Interviewer: The site on this CCHC-type zinc finger protein from Escallonia herrerae mixes greasy helical surface with exposed backbone and charges of both signs. How does a small binder satisfy them all?

Designer: It needs nonpolar side chains to cover the grease, and polar partners for any groups it strips of water. Every structure and outcome here is a prediction, made by scoring modelled interfaces rather than by measurement.

Interviewer: The target is: MVFVTLKDMGSDFHRLERFDGGDFVRWQRKMHFLPVTMKVYYVIVNPRPPEPGENEEESVTKTRERLRWDQDDEICRGHILNGMSNTLFDAYHTVKTAKELWNQLERRYITEDATSKRFIVSKFFDYKMVDGRSVMEQFNEIKSILDRYSQHKLALDEFIVVTSIIDKLPPSWKNFRNSLKHRKEDINLDELGTHLRIEEDLRKEEKSKSEGSNHFLSKLSKRKVNVMLRKTMKMKWNLEGANE

The starting design, a 70-residue minibinder, is: MRVDLSGMSERQRFQYIMRRKSLAWVLSDAADELAELERSGGATGEAVSAILRDAREEIDIVMERYRIRN

Modelled complex:
């Protein structure tokens, strides 16, 4: 792909044919670059920061992160809708979030090809868990992404998958993440799921007995997602191998 | 709340509204970048000019992307 500037991409995007149901993967590939360029693509991959619990107070910083996510989501959703034919706009303009819209389009219109595989790979590597949502829910979202790898005949080494998921654990799970990293023996994906469920159940028990001093720390930088993906993919592909 | 814009279609109203929201977004993002640059002590004239140039290019993209059409 030829290197392009922001101005070049803007000029090209007003010429992007509106999606009318044909050649979805080609359209999606071209469409993907606009939310990335406008720094809003991360809302398709990263979940919305959670609302505070019923009696939980929330910092101004955490509230601002969620509001910014909502603004970015609206912008991203707008770009996607604007790239659709009038008929498809009428069908999809009521979908509430960019992530849901993008996923619905993928489910309806995806067929096989190499471009579709590239977007699925991006979803896995860009995924970051957040505090305040169930870790098991987020783990199951990641597994759903990996199930689509099978549908496209992609395979990742299970050691790479497990290690990557451990690194995706939310900030409040830092000590647990470090504990898993210091294990002497590798664990498989099912074992990881079991460990995550047990740890989550223990944390729910502690929270219901008393307030935790567990604070959702520091926001994640929204602008770094694509840089991390490229660095991670380059490093991991060079080290892929069989693992028992 | 609805604004009567000379019989605009649903899609034309969407494009008008999203253009205004996207322009506001670009300005807000540029303001955040400038605040971070000032906080880091890197607010040189060149660095500030780069942020403003990027914002100008993003505005141009928004205006082209959300041009009112059928």
């Amino acid at each position: 792909m030829v290197f392009v500037t922001l101005k070049d991409m803007g000029s090209d995007f007003h010429r992007l044919e509106r999606f009318d149901g044909g050649d979805f993967v080609r359209w999606q590939r071209k469409m993907h670059f606009l939310p990335v360029t406008m720094k809003v693509y991360y809302v398709i991959v990263n979940p919305r920061p959670p609302e505070p619990g019923e009696n939980e107070e929330e910092s101004v910083t955490k509230t601002r992160e969620r509001l910014r996510w909502d603004q970015d989501d609206e912008i991203c959703r707008g770009h996607i809708l604007n790239g659709m034919s009038n008929t498809l706009f009428d069908a999809y303009h009521t979908v509430k979030t960019a992530k849901e819209l993008w996923n619905q389009l993928e489910r309806r219109y995806i067929t096989e090809d190499a471009t579709s595989k590239r977007f699925i790979v991006s979803k896995f590597f860009d995924y970051k868990m957040v505090d305040g949502r169930s870790v098991m829910e987020q783990f199951n979202e990641i597994k759903s992404i990996l199930d689509r790898y099978s549908q496209h005949k992609l395979a990742l080494d299970e050691f790479i998958v497990v290690t990557s998921i451990i690194d995706k654990l939310p900030p409040s799970w830092k000590n647990f993440r470090n504990s898993l990293k210091h294990r002497k023996e590798d664990i498989n994906l099912d074992e990881l799921g079991t460990h995550l469920r047990i740890e989550e159940d223990l944390r729910k028990e502690e929270k219901s007995k008393s307030e935790g001093s567990n604070h959702f720390l520091s926001k994640l930088s929204k602008r770094k997602v694509n840089v991390m993906l490229r660095k991670t993919m380059k490093m991991k592909w060079n080290l892929e191998g069989a693992n028992e | 709340m609805r604004v009567d814009l000379s019989g605009m279609s649903e899609r034309q109203r969407f494009q008008y509204i999203m253009r205004r929201k996207s322009l506001a977004w670009v300005l807000s993002d540029a303001a955040d970048e400038l605040a971070e640059l000032e906080r880091s002590g890197g607010a040189t004239g060149e660095a500030v000019s780069a942020i403003l140039r990027d914002a100008r290019e993003e505005i141009d993209i928004v205006m082209e992307r959300y041009r009112i059409r059928n």

What does R53E, in the binder's second helix, do?

Designer: It scores above the start and becomes the working design. The contacts don't explain why: neither side chain steadily touches the target, and binder W25 even loses its packing against target M38.

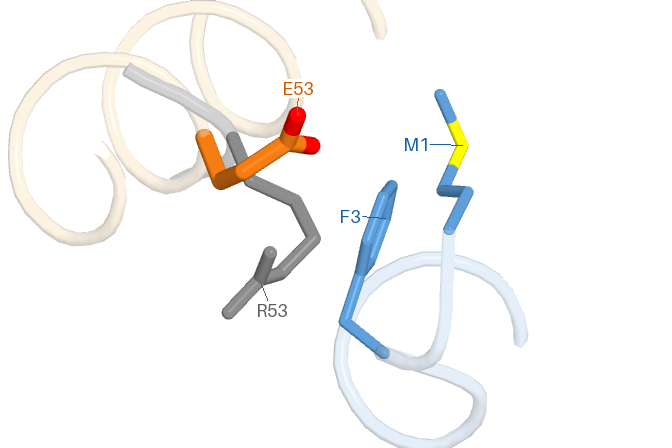
R53E near target M1 and F3, with the old side chain gray, the new one orange and target residues blue. The close-ups each come from a single predicted structure, whose polar contacts are dashed; some don't hold up in repeat predictions, and the text doesn't count them.

Interviewer: And Q15Y+E53L+R65W, across both helices?

Designer: That mutant scores below the working design. Binder W65 reaches more nonpolar surface, adding target L16 and M31, but Y15 merely rests against target N82, where glutamine made a hydrogen bond. L53 has no steady partner. The lost bond may matter, though these edits can't be separated.

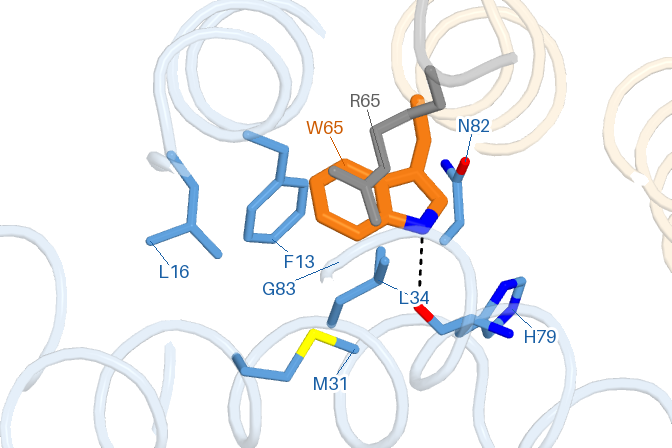
R65W with target F13, L16, M31, L34, H79 and N82.

Interviewer: What about N70D, at the binder's tail?

Designer: It comes in below. The asparagine has no stable contact here, and the aspartate only grazes target R18. Opposite charges should attract, so the contacts offer no clear reason.

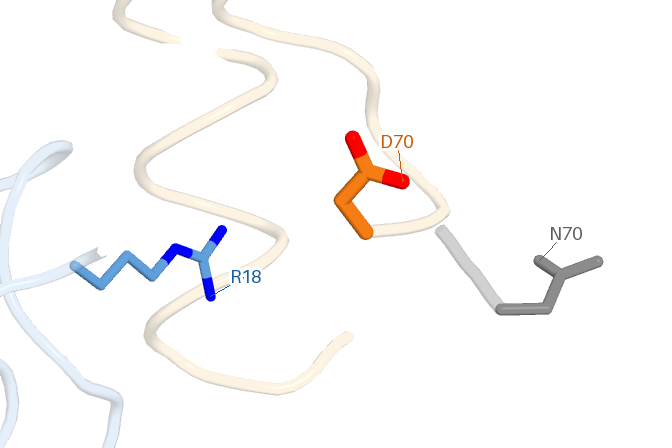
N70D near target R18, with the old binder overlaid on the new pose.

Interviewer: How does R11M, in the first helix, fare?

Designer: Below the working design. Despite sitting near the positive target R18, binder R11 hydrogen-bonds to target N86 and the backbone of N82, M84 and S85. Methionine packs against target N82 and F89 but cannot donate those bonds, which probably outweighs any relief from repulsion.

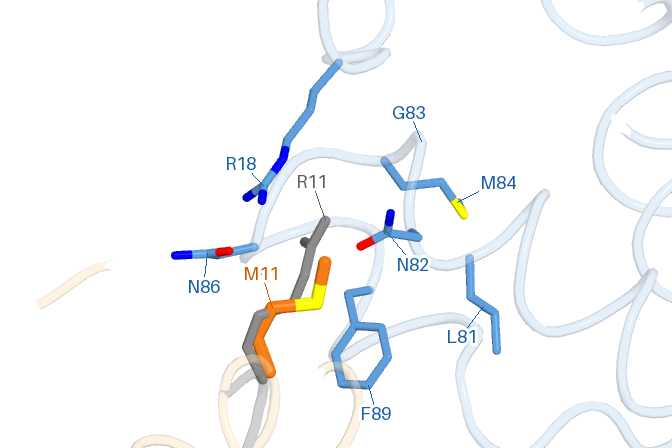
R11M with target R18, N82, M84, N86 and F89.

Interviewer: What happens with E10D+E33V+E53K?

Designer: The score falls far below. Binder position 10 only skims the target either way, and K53 finds no steady partner. V33 gives up a salt bridge to target K39, and binder E58 loses its own bridge to that lysine. Leaving K39 with fewer acidic partners is one plausible cost.

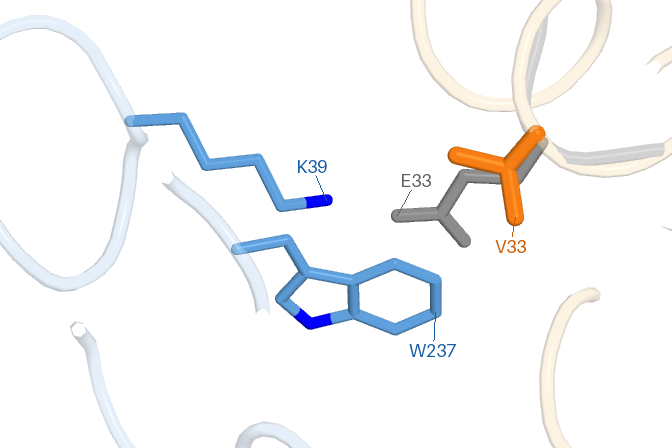
E33V near target K39 and W237, with the old binder overlaid on the new pose.

Interviewer: And K21L, in the first helix?

Designer: This mutant also scores far below, with no reliable placement on the target. Binder K21 lies against target E74 and forms a salt bridge with it. Leucine offers a hydrocarbon chain without the charge, so that pairing looks important.

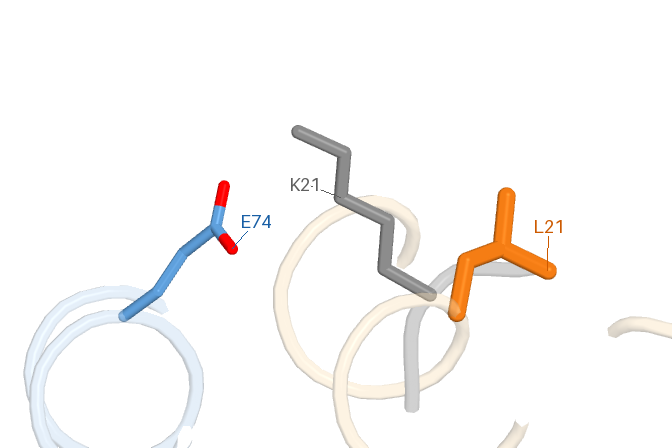
K21L beside target E74, overlaid on the working design's pose.

Interviewer: Where does Q15Y+W25T+E57M land?

Designer: Far below, and its binding mode is uncertain. Binder W25 covers target V40, Q71 and I75 and hydrogen-bonds to D72, a span threonine is too small to match. But the mutant also replaces binder Q15, which bonds to target N82, and E57, which brushes target L6, so I can't blame one edit.

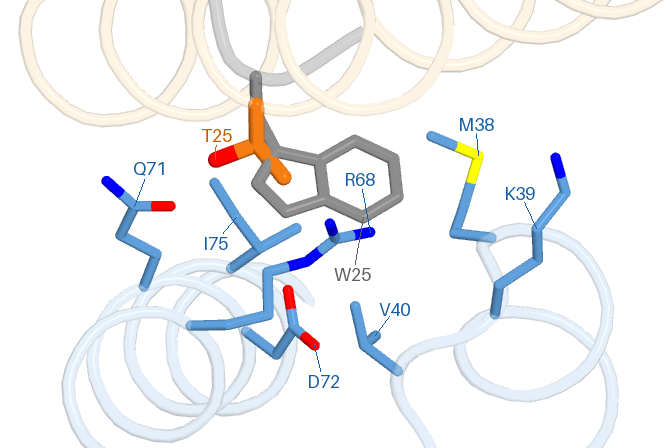
W25T with target V40, Q71, D72 and I75, overlaid on the working design's pose.

Interviewer: What of R56A+E57R+E58Q, in the second helix?

Designer: It scores far below, again without a trustworthy pose. Binder R56 and E57 have little or no contact, whereas E58 packs against target M38 and pairs with K39. Removing acids and placing an arginine near that lysine may be unfavorable.

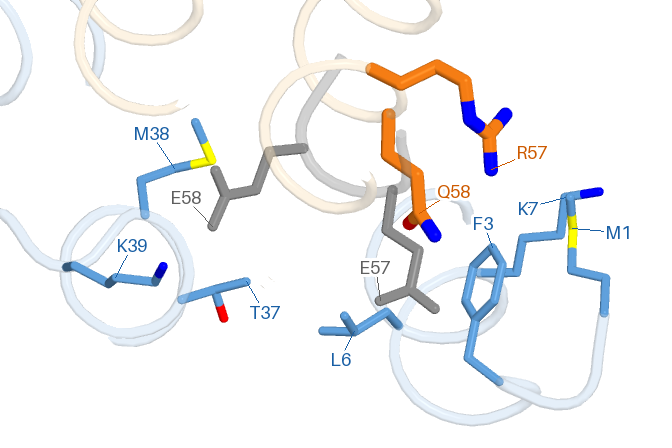
E57R and E58Q near target L6, M38 and K39, overlaid on the working design's pose.

Interviewer: And Q15M by itself?

Designer: That puts the score below the working design's. Methionine still touches target N82 but loses the hydrogen bond, as tyrosine did. With the edit isolated, it seems this spot wants a polar partner.

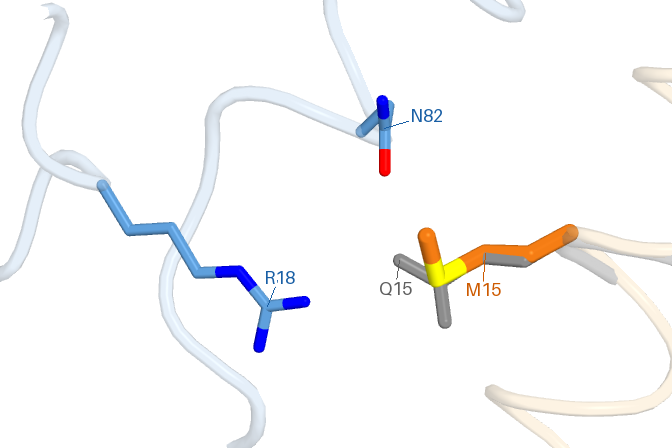
Q15M with target R18 and N82.

Interviewer: How about R11N?

Designer: It ends up far below. Asparagine can donate hydrogen bonds, yet it only brushes target R18, N86 and F89, and arginine's backbone bonds vanish. Taken with methionine, this suggests the position needs both reach and donors.

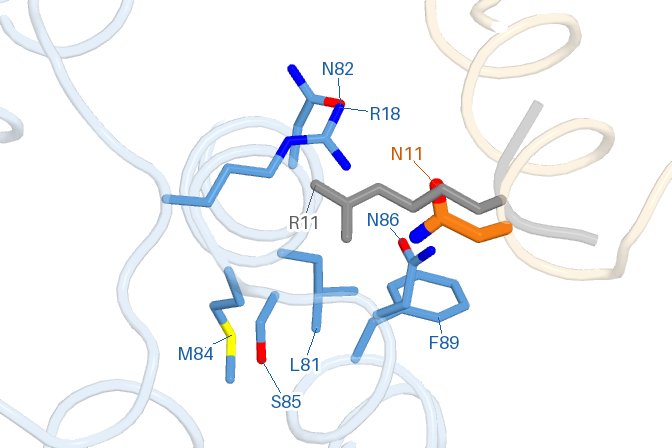
R11N with target R18, N82, M84, S85, N86 and F89.

Interviewer: What does E64D do, late in the second helix?

Designer: It scores about level, so E64 stays. The shorter acid still packs against target H14 and adds a hydrogen bond to it, while binder R65 loses its bond to the backbone of target H79. The two may cancel.

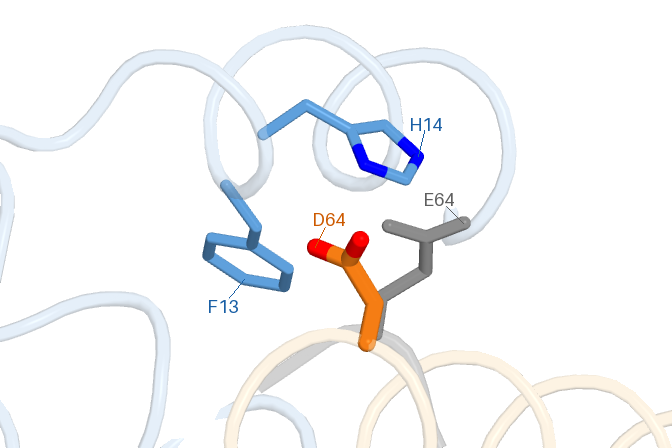
E64D with target F13 and H14.

Interviewer: And E57P, in the same helix?

Designer: Proline scores below glutamate. It packs against target L6, which glutamate scarcely reaches, but binder E58 loses its bridge to target K39. Lacking a backbone NH, proline may disturb the helix that positions this neighbor.

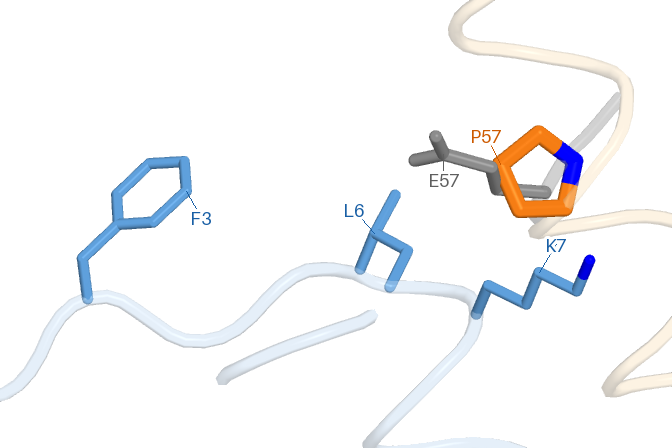
E57P with target F3, L6 and K7.

Interviewer: What comes of R65Q?

Designer: It scores above and becomes the working design. Binder R65 packs against target F13 and L34 and bonds to the backbone of H79. Glutamine bonds to the F13 backbone instead and packs against L34 and H79, keeping the main-chain bond to target N82. The pose shifts, and binder W25 regains target M38. A smaller, neutral amide may settle more easily here.

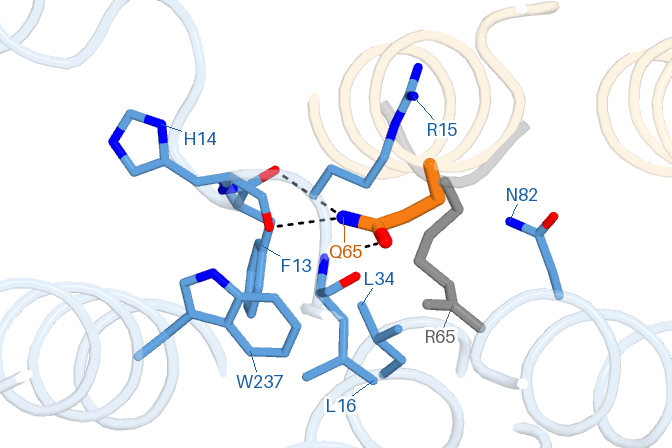
R65Q with target F13, L34 and N82, with the old binder overlaid on the new pose.

Interviewer: And D29N+R69E+N70D, in the first helix and tail?

Designer: This mutant scores above the working design, and all its edits carry forward. Binder R69 sat near the like charge of target R18, whereas E69 forms salt bridges with target R15 and R18. Meanwhile N29 gives up bridges to target K39 and R68, binder E33 loses K39, and D70 has no steady contact. The charge reversal is the likeliest benefit, but it isn't isolated.

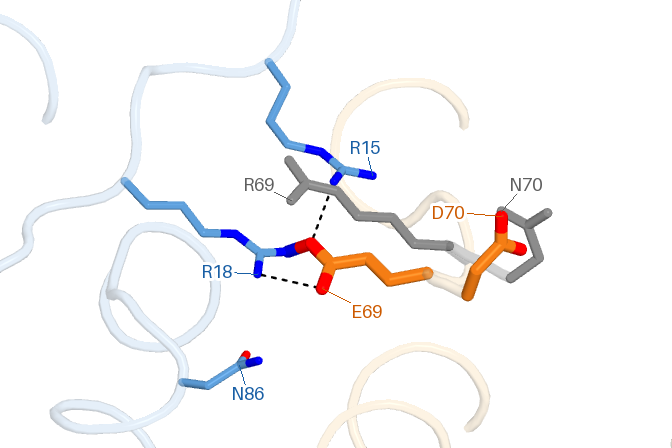
R69E and N70D with target R15, R18 and N86.

Interviewer: How does R11E+F14L+E64D do?

Designer: Far below, with no dependable pose. Glutamate cannot donate binder R11's backbone bonds, and leucine lacks the ring that binder F14 lays across target G78, L81, N82 and F89. D64, beside target H14, was neutral alone earlier, so I suspect the other edits.

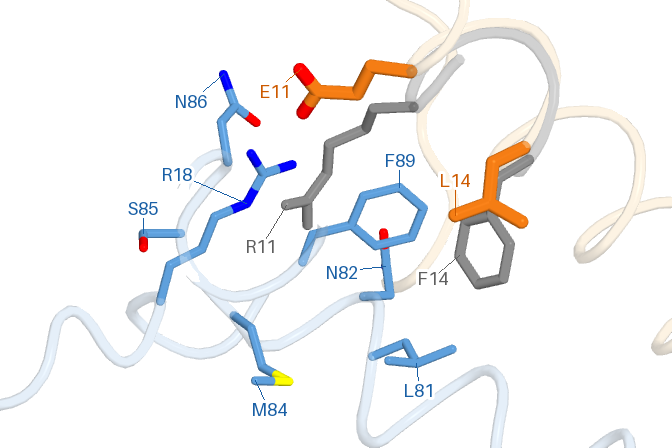
R11E and F14L with target R18, L81, N82, N86 and F89, overlaid on the working design's pose.

Interviewer: What about E10M+M18S+Y66W?

Designer: Its score is below the working design's. Binder M10 gains packing against target H93, but S18 no longer reaches target E74 and I75. W66 still packs around target H79 and N82, without tyrosine's hydrogen bonds to the backbone of G78 and H79. Either loss could be responsible.

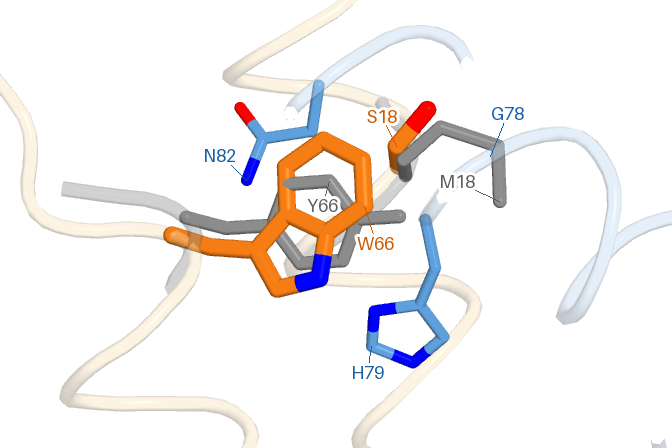
Y66W and M18S with target G78, H79 and N82, with the old binder overlaid on the new pose.

Interviewer: And E58L+E64D+E69R?

Designer: That one scores far below. Binder L58 trades target M38 and the K39 bridge for packing against L6 and T37, and binder D54 loses K39 too. D64 slips off target H14, while R69 replaces the bridges to target R15 and R18 with a like-charge encounter. Lost charge pairing probably contributes, though the edits share the result.

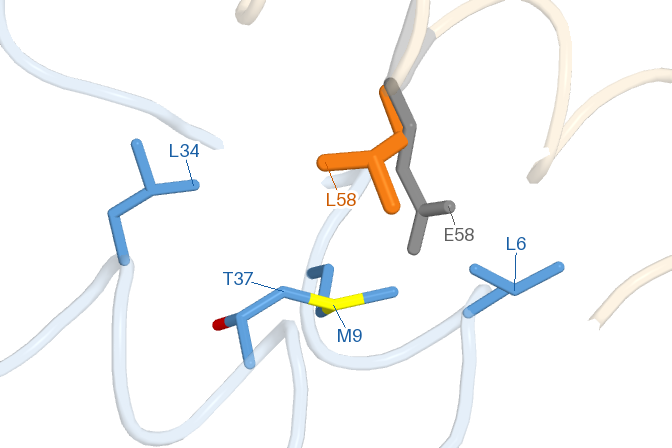
E58L with target L6, M9, L34 and T37, with the old binder overlaid on the new pose.

Interviewer: Which design is best overall?

Designer: The one carrying D29N+R53E+R65Q+R69E+N70D. It scores far above the start, with a confidently predicted interface.

Its sequence is: MRVDLSGMSERQRFQYIMRRKSLAWVLSNAADELAELERSGGATGEAVSAILEDAREEIDIVMEQYRIED

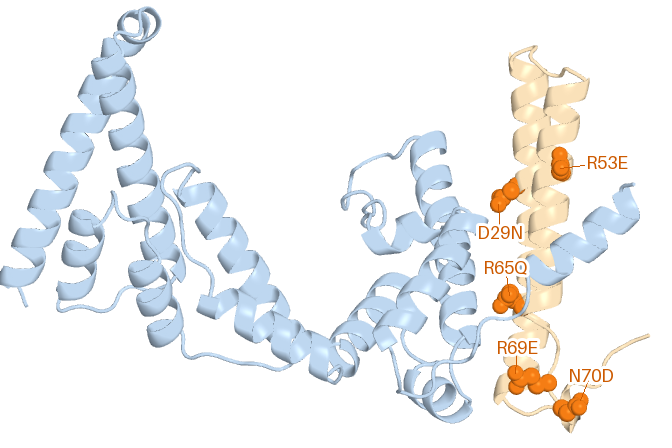
The final complex, with the target pale blue, the binder pale orange and side chains that differ from the start as orange spheres.

Interviewer: So what does this target want from a binder?

Designer: The predictions favor a long hydrogen-bond donor at binder position 11 for the backbone around target M84, an amide at 15 for target N82, and lysine at 21 for target E74. Binder F14, M18 and W25 supply bulky packing along the target surface from V40 and I75 to F89, though they were only changed alongside other edits.

Further along the binder, the models favor glutamine at 65, and keep tyrosine at 66, both bonding to target backbone. Acids at binder 54 and 58 meet target K39, and one at 69 meets target R15 and R18. The predictions argue against proline in the second helix, shrinking the large packing residues, and trading well-placed hydrogen bonds or salt bridges for extra grease.